# Fitting a minibinder to a c-type cytochrome

The site on this c-type cytochrome from Chengkuizengella poses a chemical problem: it consists largely of loops, where nonpolar side chains alternate with polar groups and exposed backbone. A helical binder must cover the former while leaving the latter with partners or water. The structures and binding effects described here were all computed, not measured.

Target: MSKMKKVFIIISLITIFTTACGDNNNVSEENQTSTAVDKNSPAYEIYQQNGCISCHGTDLEGKMGSLTNLQDVGARLNEDEIKNTLLNGKTGTVMPAYGESLSEEDIDTLTSWLSENQ

Starting binder: SSLRRMHRRIFRIMMRIARRRGMSRRFMRSLRRMYREMRRRIEEEEDEEKIREMIMDFVSMFMFMMRHYARRNN

The predicted pose of the binder on its target:
């Protein structure tokens, strides 16, 4: 009944595999959007390990609507405002206060990193 | 779709859990505000997989909040 379908499935798998590999080598590097995030930085490690992704996203895009977008937060808030938000949370939101759960060094690392997002 | 109706049930369960955990009235209002925003976004979305992702993101956020506040931050 479906000997031809099995052959098509095998061919399709091979095609998908080679196309994905080829694209990743060269052309996929053309992903030079302004939203690229360095996921290897110490700041991103702190961001990820403290659950910030749950609201703010893997790429800082904001998962709970535009007010959770951090991709341009440095254009909206200065370093002191960002640090205060991290320390004390944000009134009227569920944003937690991290002043007692993160070291001051980690808060400063996040603050500097977020302030660079213009 | 069933996903569009399911999110209301999930939200009611979240409110019940938060109340049992003693979350503040301020937290409960903020959670409801965030839910209304998610519902608004779901109503504009046609892709069922994206709707599922929005709901799961909201659940993930809620579970994070419950763990964070379980340390008795008040």
């Amino acid at each position: 009944m479906s000997k031809m379908k099995k052959v098509f499935i095998i061919i399709s798998l091979i095609t998908i595999f080679t196309t994905a590999c080829g694209d990743n080598n060269n052309v996929s590097e053309e992903n030079q959007t302004s939203t690229a995030v360095d996921k290897n930085s110490p700041a991103y490690e702190i961001y990820q390990q403290n659950g910030c992704i749950s609201c703010h996203g893997t790429d800082l895009e904001g998962k709970m609507g535009s007010l959770t977008n951090l991709q341009d937060v440095g254009a909206r808030l200065n370093e002191d405002e960002i640090k205060n938000t991290l320390l004390n949370g944000k009134t009227g939101t569920v944003m937690p206060a991290y002043g007692e759960s993160l070291s001051e060094e980690d808060i400063d690392t996040l603050t500097s990193w977020l302030s660079e997002n213009q | 779709s069933s996903l569009r109706r399911m999110h209301r049930r999930i939200f009611r369960i979240m409110m019940r859990i938060a109340r049992r955990r003693g979350m503040s009235r301020r937290f409960m209002r903020s959670l409801r505000r965030m839910y209304r925003e998610m519902r608004r976004r779901i109503e504009e979305e046609e892709d069922e997989e994206k709707i599922r992702e929005m709901i799961m993101d909201f659940v993930s956020m809620f579970m994070f909040m419950m763990r964070h506040y379980a340390r008795r931050n008040n």

The 74-residue binder presented helices 2 and 3 to the target. Each variant was built on the baseline, the best design up to that point, and compared with it.

## E to Q at position 37, F to G at position 64

Carrying these swaps, the binder was predicted to interact more weakly than the baseline. E37 had only grazed target M64, whereas F64 had rested against target N50, G51 and P96. The variant could not be placed reliably. Glycine removes the ring and loosens helices, a plausible but unisolated cause.

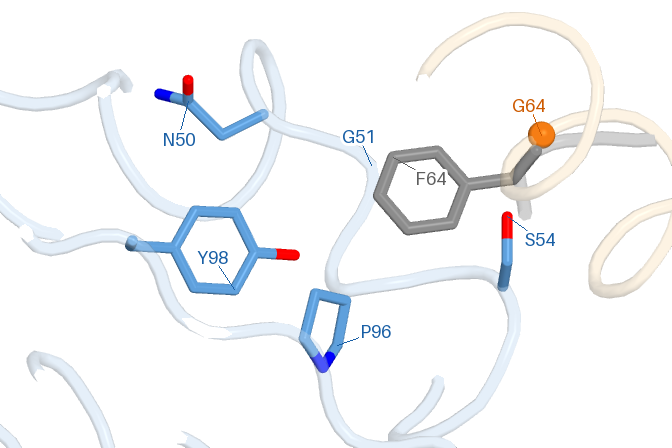
F to G at position 64 near target N50, G51 and P96, overlaid on the earlier pose, with the old side chain gray, the new orange and target residues blue. These views use one predicted model apiece and draw its polar contacts as dashes; the text follows the consensus of the predictions, so the two can differ.

## M to Q at position 56

This swap produced essentially unaltered predicted binding. Neither side chain at this helix 3 position touched the target consistently, which may explain why added polarity mattered little. The baseline kept methionine.

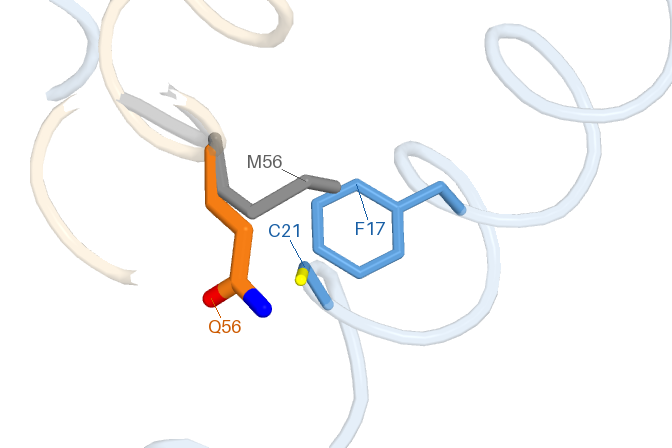
M to Q at position 56 with target F17 and C21, the old binder overlaid on the new pose.

## M to F at position 61

This variant probably bound less strongly, according to the model. M61, in helix 3, had nestled against target C55 and M64; with phenylalanine, no dependable pose emerged. Both are hydrophobic, but a rigid ring may not fit where a flexible chain did.

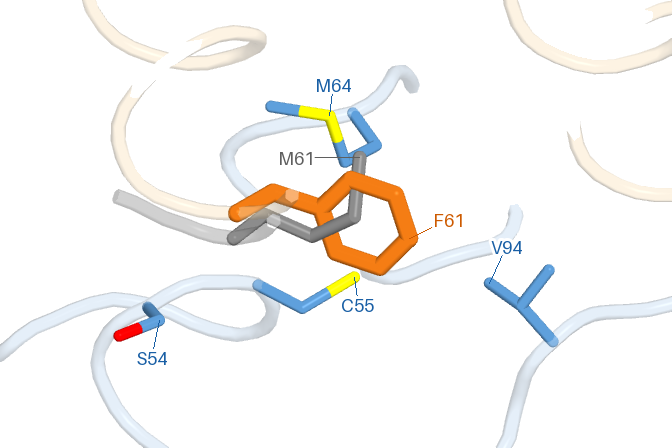
M to F at position 61 near target C55 and M64.

## R to L at positions 26 and 33, R to I at position 41

This variant was predicted to perform worse than the baseline. Along helix 2, R26 and R33 had brushed target T91 and G92, and R41 had lain against target G65. Its placement was uncertain. Shorter, nonpolar replacements may suit exposed backbone poorly, though their effects were inseparable.

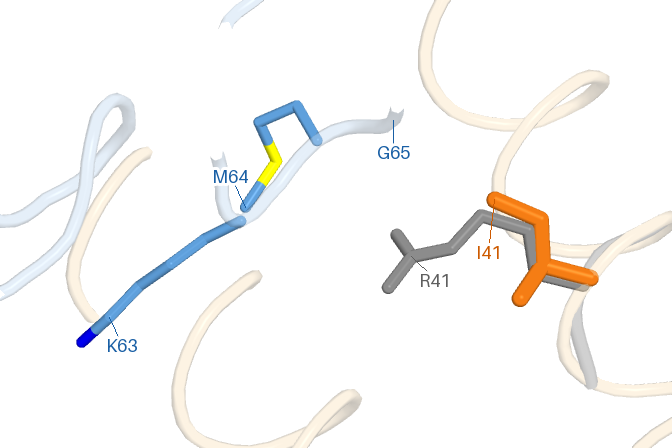
R to I at position 41 near target G65, overlaid on the earlier pose.

## D to Y at position 57

With tyrosine, the modelled interaction was weaker than the baseline's. D57, in helix 3, had leaned on target K63 and formed a salt bridge with it. The variant found no convincing pose; lost charge, added bulk or both could have been responsible.

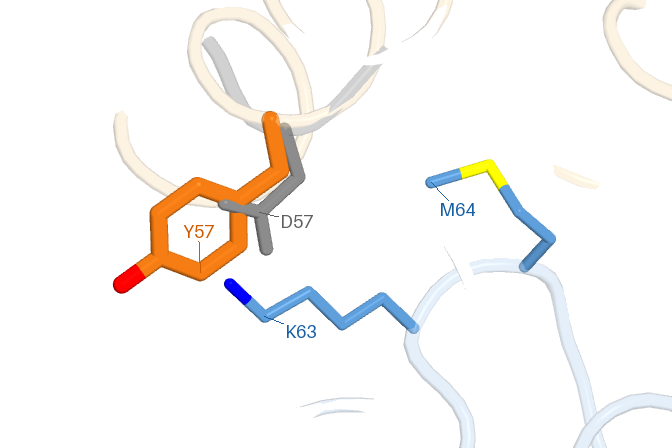
D to Y at position 57 near target K63, overlaid on the earlier pose.

## M to L at position 14, M to F at position 28, L to F at position 31

These swaps produced weaker predicted binding. M14 and M28 had made no lasting target contact, and L31 had just reached target V94. Those contacts did not explain the variant's uncertain placement, although larger rings might have disturbed the binder's own helices.

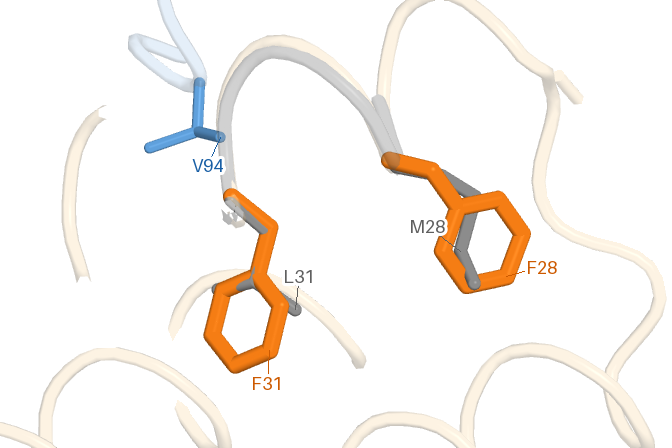
The phenylalanine swaps at positions 28 and 31 with target V94, overlaid on the earlier pose.

## R to K at position 41, F to L at position 58, M to L at position 61

This variant was expected to bind less strongly. R41 had met target G65, F58 had covered target M64, and M61 had touched both target C55 and M64. No reliable arrangement replaced these contacts. Each swap preserved charge or hydrophobicity, suggesting that shape mattered too.

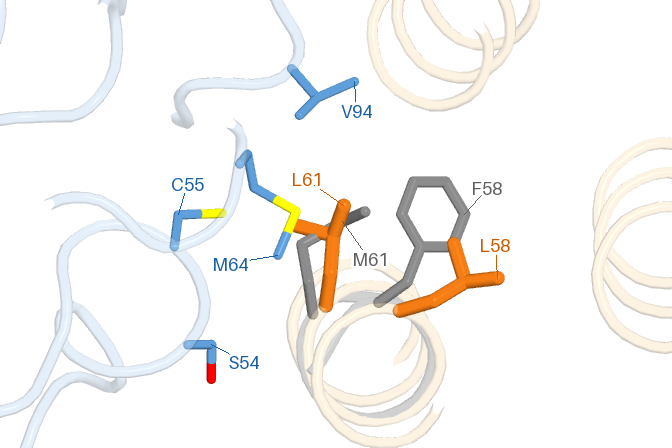
The leucine swaps at positions 58 and 61 near target C55 and M64, overlaid on the earlier pose.

## R to I at position 26, E to D at position 37, R to H at position 41

In the predictions, this variant fared worse than the baseline. R26 and E37 had only skimmed target T91 and M64, while R41 had rested on target G65. The new pose was unresolved. Every replacement of R41 had lost ground, but never alone, so its importance remained unproven.

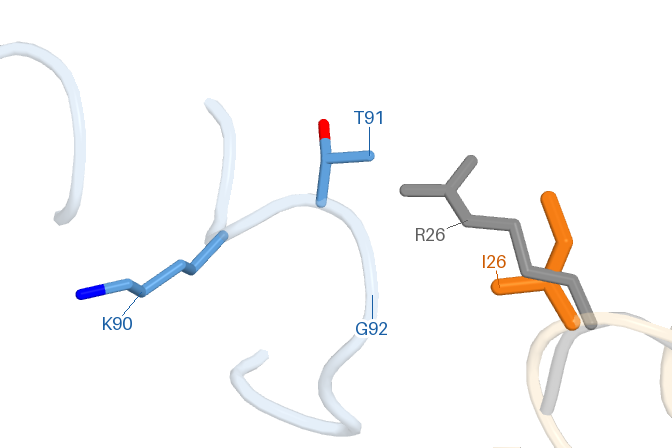
R to I at position 26 near target T91, overlaid on the earlier pose.

## H to F at position 68

Carrying phenylalanine, the binder formed a far stronger predicted interaction. H68, in helix 3, had lain against target P96 and Y98. F68 kept both contacts and reached target S101, while binder S30 gained contact with target V94. A nonpolar ring probably suited the proline and tyrosine rings better than polar histidine did. This variant became the baseline.

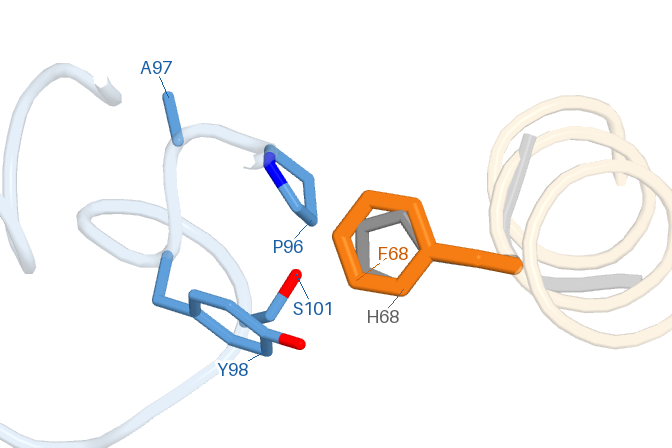
H to F at position 68 near target P96, Y98 and S101, the old binder overlaid on the new pose.

## M to I at position 61

This swap produced much weaker computed binding. Methionine's fit against target C55 and M64 gave way to an uncertain pose. Isoleucine branches beside the backbone; together with the phenylalanine and leucine variants, this suggested a space suited to a slender, unbranched chain.

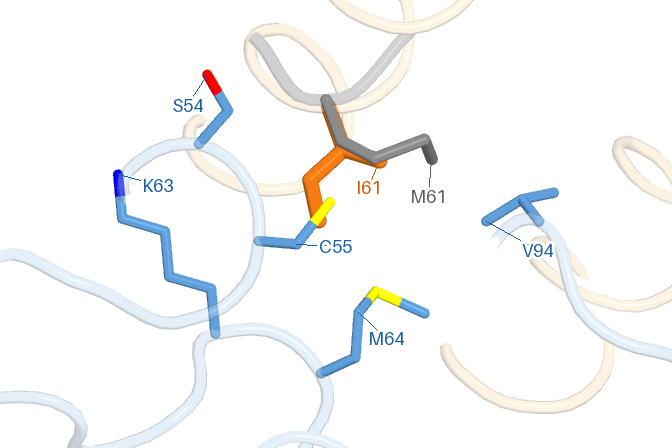
M to I at position 61 near target C55 and M64.

## R to E at position 21, M to I at position 61

This variant was predicted to bind far less strongly. R21, in helix 1, had no regular target partner, while M61 had contacted target C55 and M64. Placement again proved unreliable. Isoleucine alone had caused a large drop, so the charge reversal's effect was unclear.

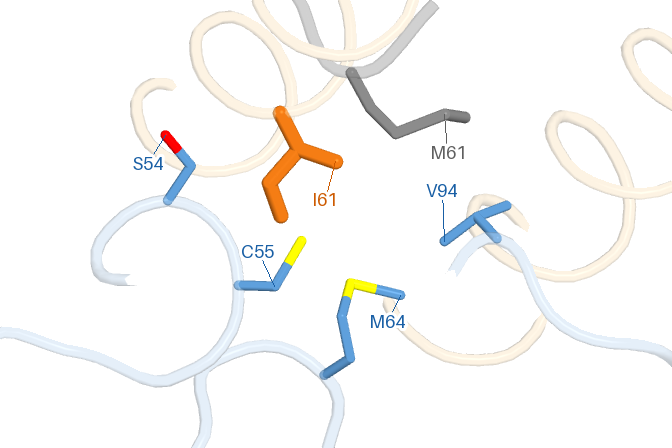
M to I at position 61 with target S54, C55, M64 and V94.

## D to N at position 57

This variant performed on par with the baseline in the model. N57 still touched target K63, trading the salt bridge for a hydrogen bond to its backbone. Binder F58 gained contact with target M64, while binder S30, M38 and R41 lost theirs with target V94, M64 and G65, respectively. Given the tyrosine result, small size and polarity seemed more important than charge. Aspartate stayed.

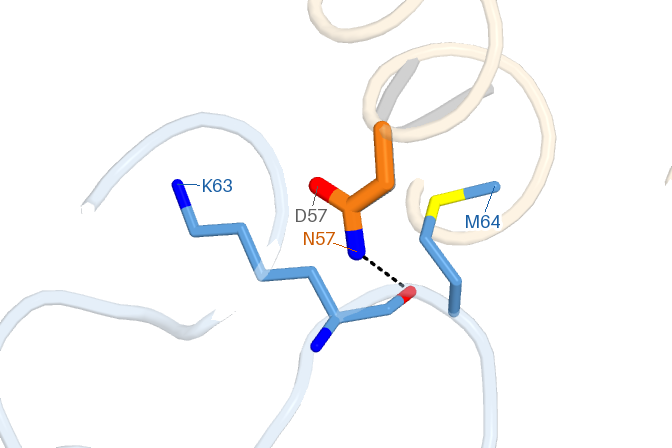
D to N at position 57 near target K63, the old binder overlaid on the new pose.

## R to S at position 9, F to V at position 68

With this pair, the predicted interaction fell below the baseline's. Position 9 had no steady target contact with either residue. F68 had spanned target P96, Y98 and S101, but V68 hardly reached even P96. Lost coverage was the likelier cause.

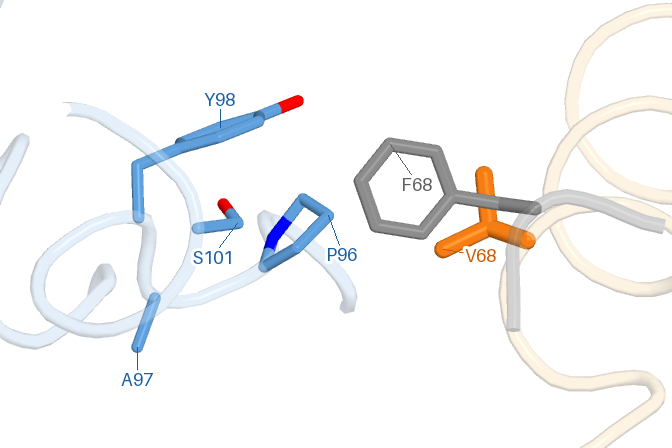
F to V at position 68 near target P96, Y98 and S101.

## S to A at position 30, R to Y at position 33, M to I at position 61

These swaps produced far weaker modelled binding, with no trustworthy pose. In the baseline, S30 and R33 had hydrogen-bonded to the backbone of target T93 and G92, respectively, and M61 had met target C55 and M64. Isoleucine could have accounted for the drop, masking the other swaps.

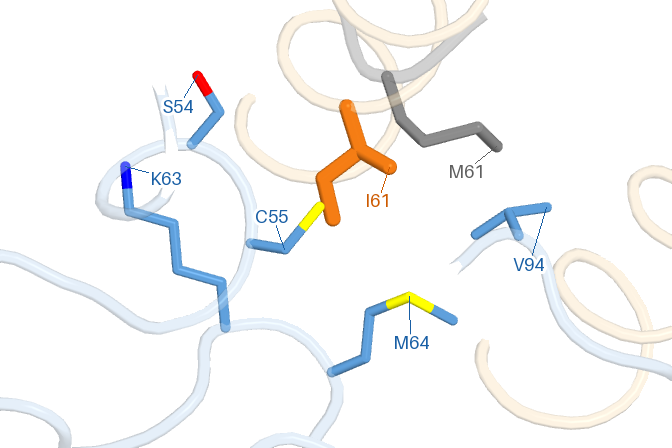
M to I at position 61 with target C55, K63 and M64.

## S to A at position 30, M to L at position 34, S to D at position 60

This variant probably bound far more strongly, by prediction. A30 gave up serine's hydrogen bond but stayed against target T93 and V94. L34 retained target M64 and released V94, while D60, like serine, only grazed target S54. Binder R33 also settled against target G92. Alanine's helix preference or a snugger fit may have helped, but no swap was isolated. All three entered the baseline.

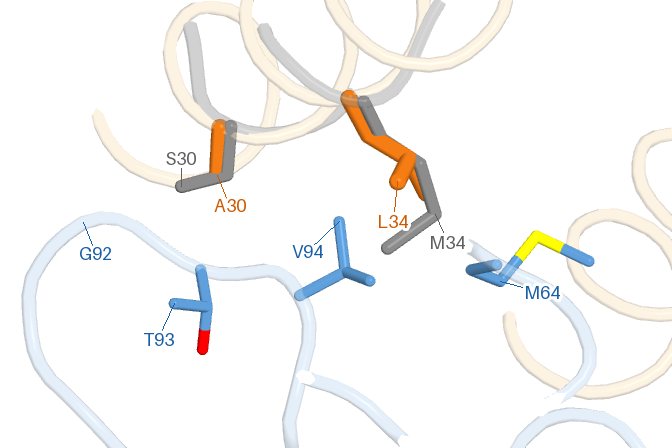
S to A at position 30 and M to L at position 34 near target M64, T93 and V94.

## R to N at position 72, N to G at position 73

This variant was predicted to outperform the baseline. R72, at the end of helix 3, had formed a salt bridge with target E100 and a hydrogen bond to target A97's backbone. N72 merely brushed target S101, and neither residue at loop position 73 made steady contact. The contacts did not explain the gain. Both swaps were carried forward.

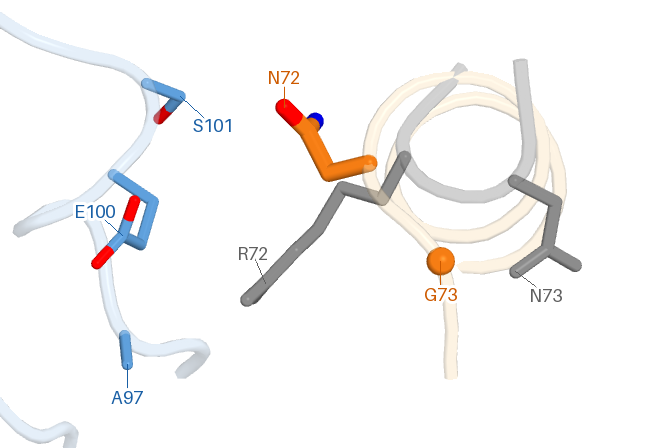
R to N at position 72 and N to G at position 73 near target A97, E100 and S101.

## M to Y at position 65, F to I at position 68

Carrying these swaps, the binder was expected to interact far more weakly. M65 had covered target V94 and P96, and F68 had covered target P96 and Y98. The variant lacked a credible pose. Tyrosine may have crowded this patch, or isoleucine, like valine, may have fallen short.

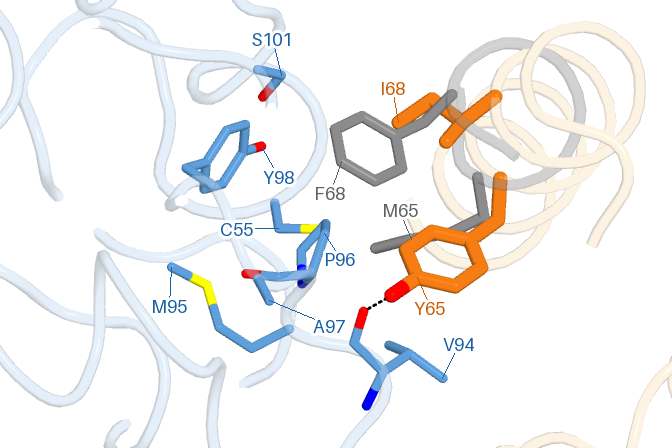
M to Y at position 65 and F to I at position 68 near target V94, P96 and Y98.

## R to Y at position 26, A to E at position 30, F to I at position 68

These swaps produced much weaker predicted binding. R26 had no consistent contact, but A30 had sat against target T93 and V94, and F68 against target P96 and Y98. The new placement was doubtful. Glutamate's size and charge, the missing ring, or both might have been responsible.

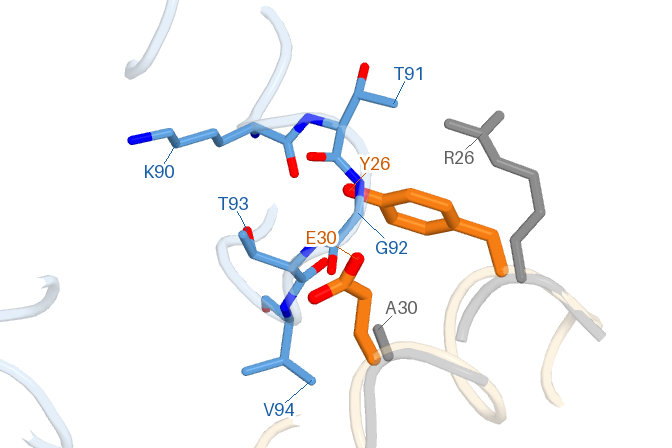
A to E at position 30 and R to Y at position 26 near target T91, T93 and V94, overlaid on the earlier pose.

## The resulting design and what the target asks for

The best design combined A30, L34, D60, F68, N72 and G73. It was predicted to bind far better than the starting binder, with a confidently modelled interface.

Best binder: SSLRRMHRRIFRIMMRIARRRGMSRRFMRALRRLYREMRRRIEEEEDEEKIREMIMDFVDMFMFMMRFYARNGN

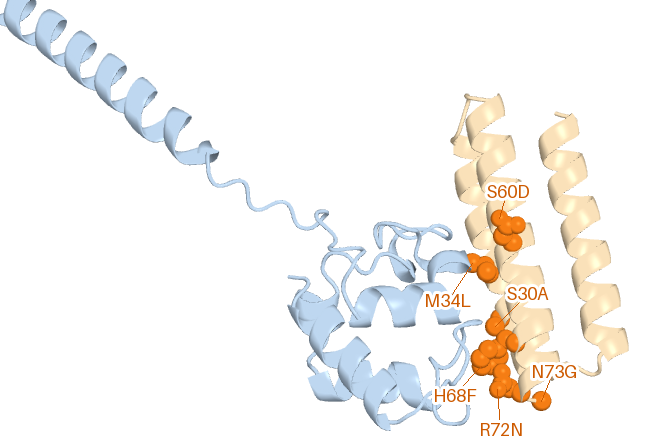
The final complex, target pale blue and binder pale orange, with side chains changed from the start as orange spheres.

The predictions favored a hydrophobic center on helix 3: flexible M61 against target C55 and M64, and a nonpolar ring at position 68 over target P96 and Y98. These preferences had the most direct support. Binder M65 covered target V94 and P96, and F64 met target G51 and S54, though neither was swapped alone.

On helix 2, the favored design placed F27 and small A30 against target V94, L34 and M38 against target M64, and long R33 and R41 beside target G92 and G65. Position 57 suited a compact polar residue, D or N, facing target K63.

The predictions argued against rings or branches at position 61 and tyrosine at 57, and, less directly, against short aliphatic chains at 68 and glycine at 64. Overall, they favored well-fitted nonpolar contacts over preserving every salt bridge or hydrogen bond.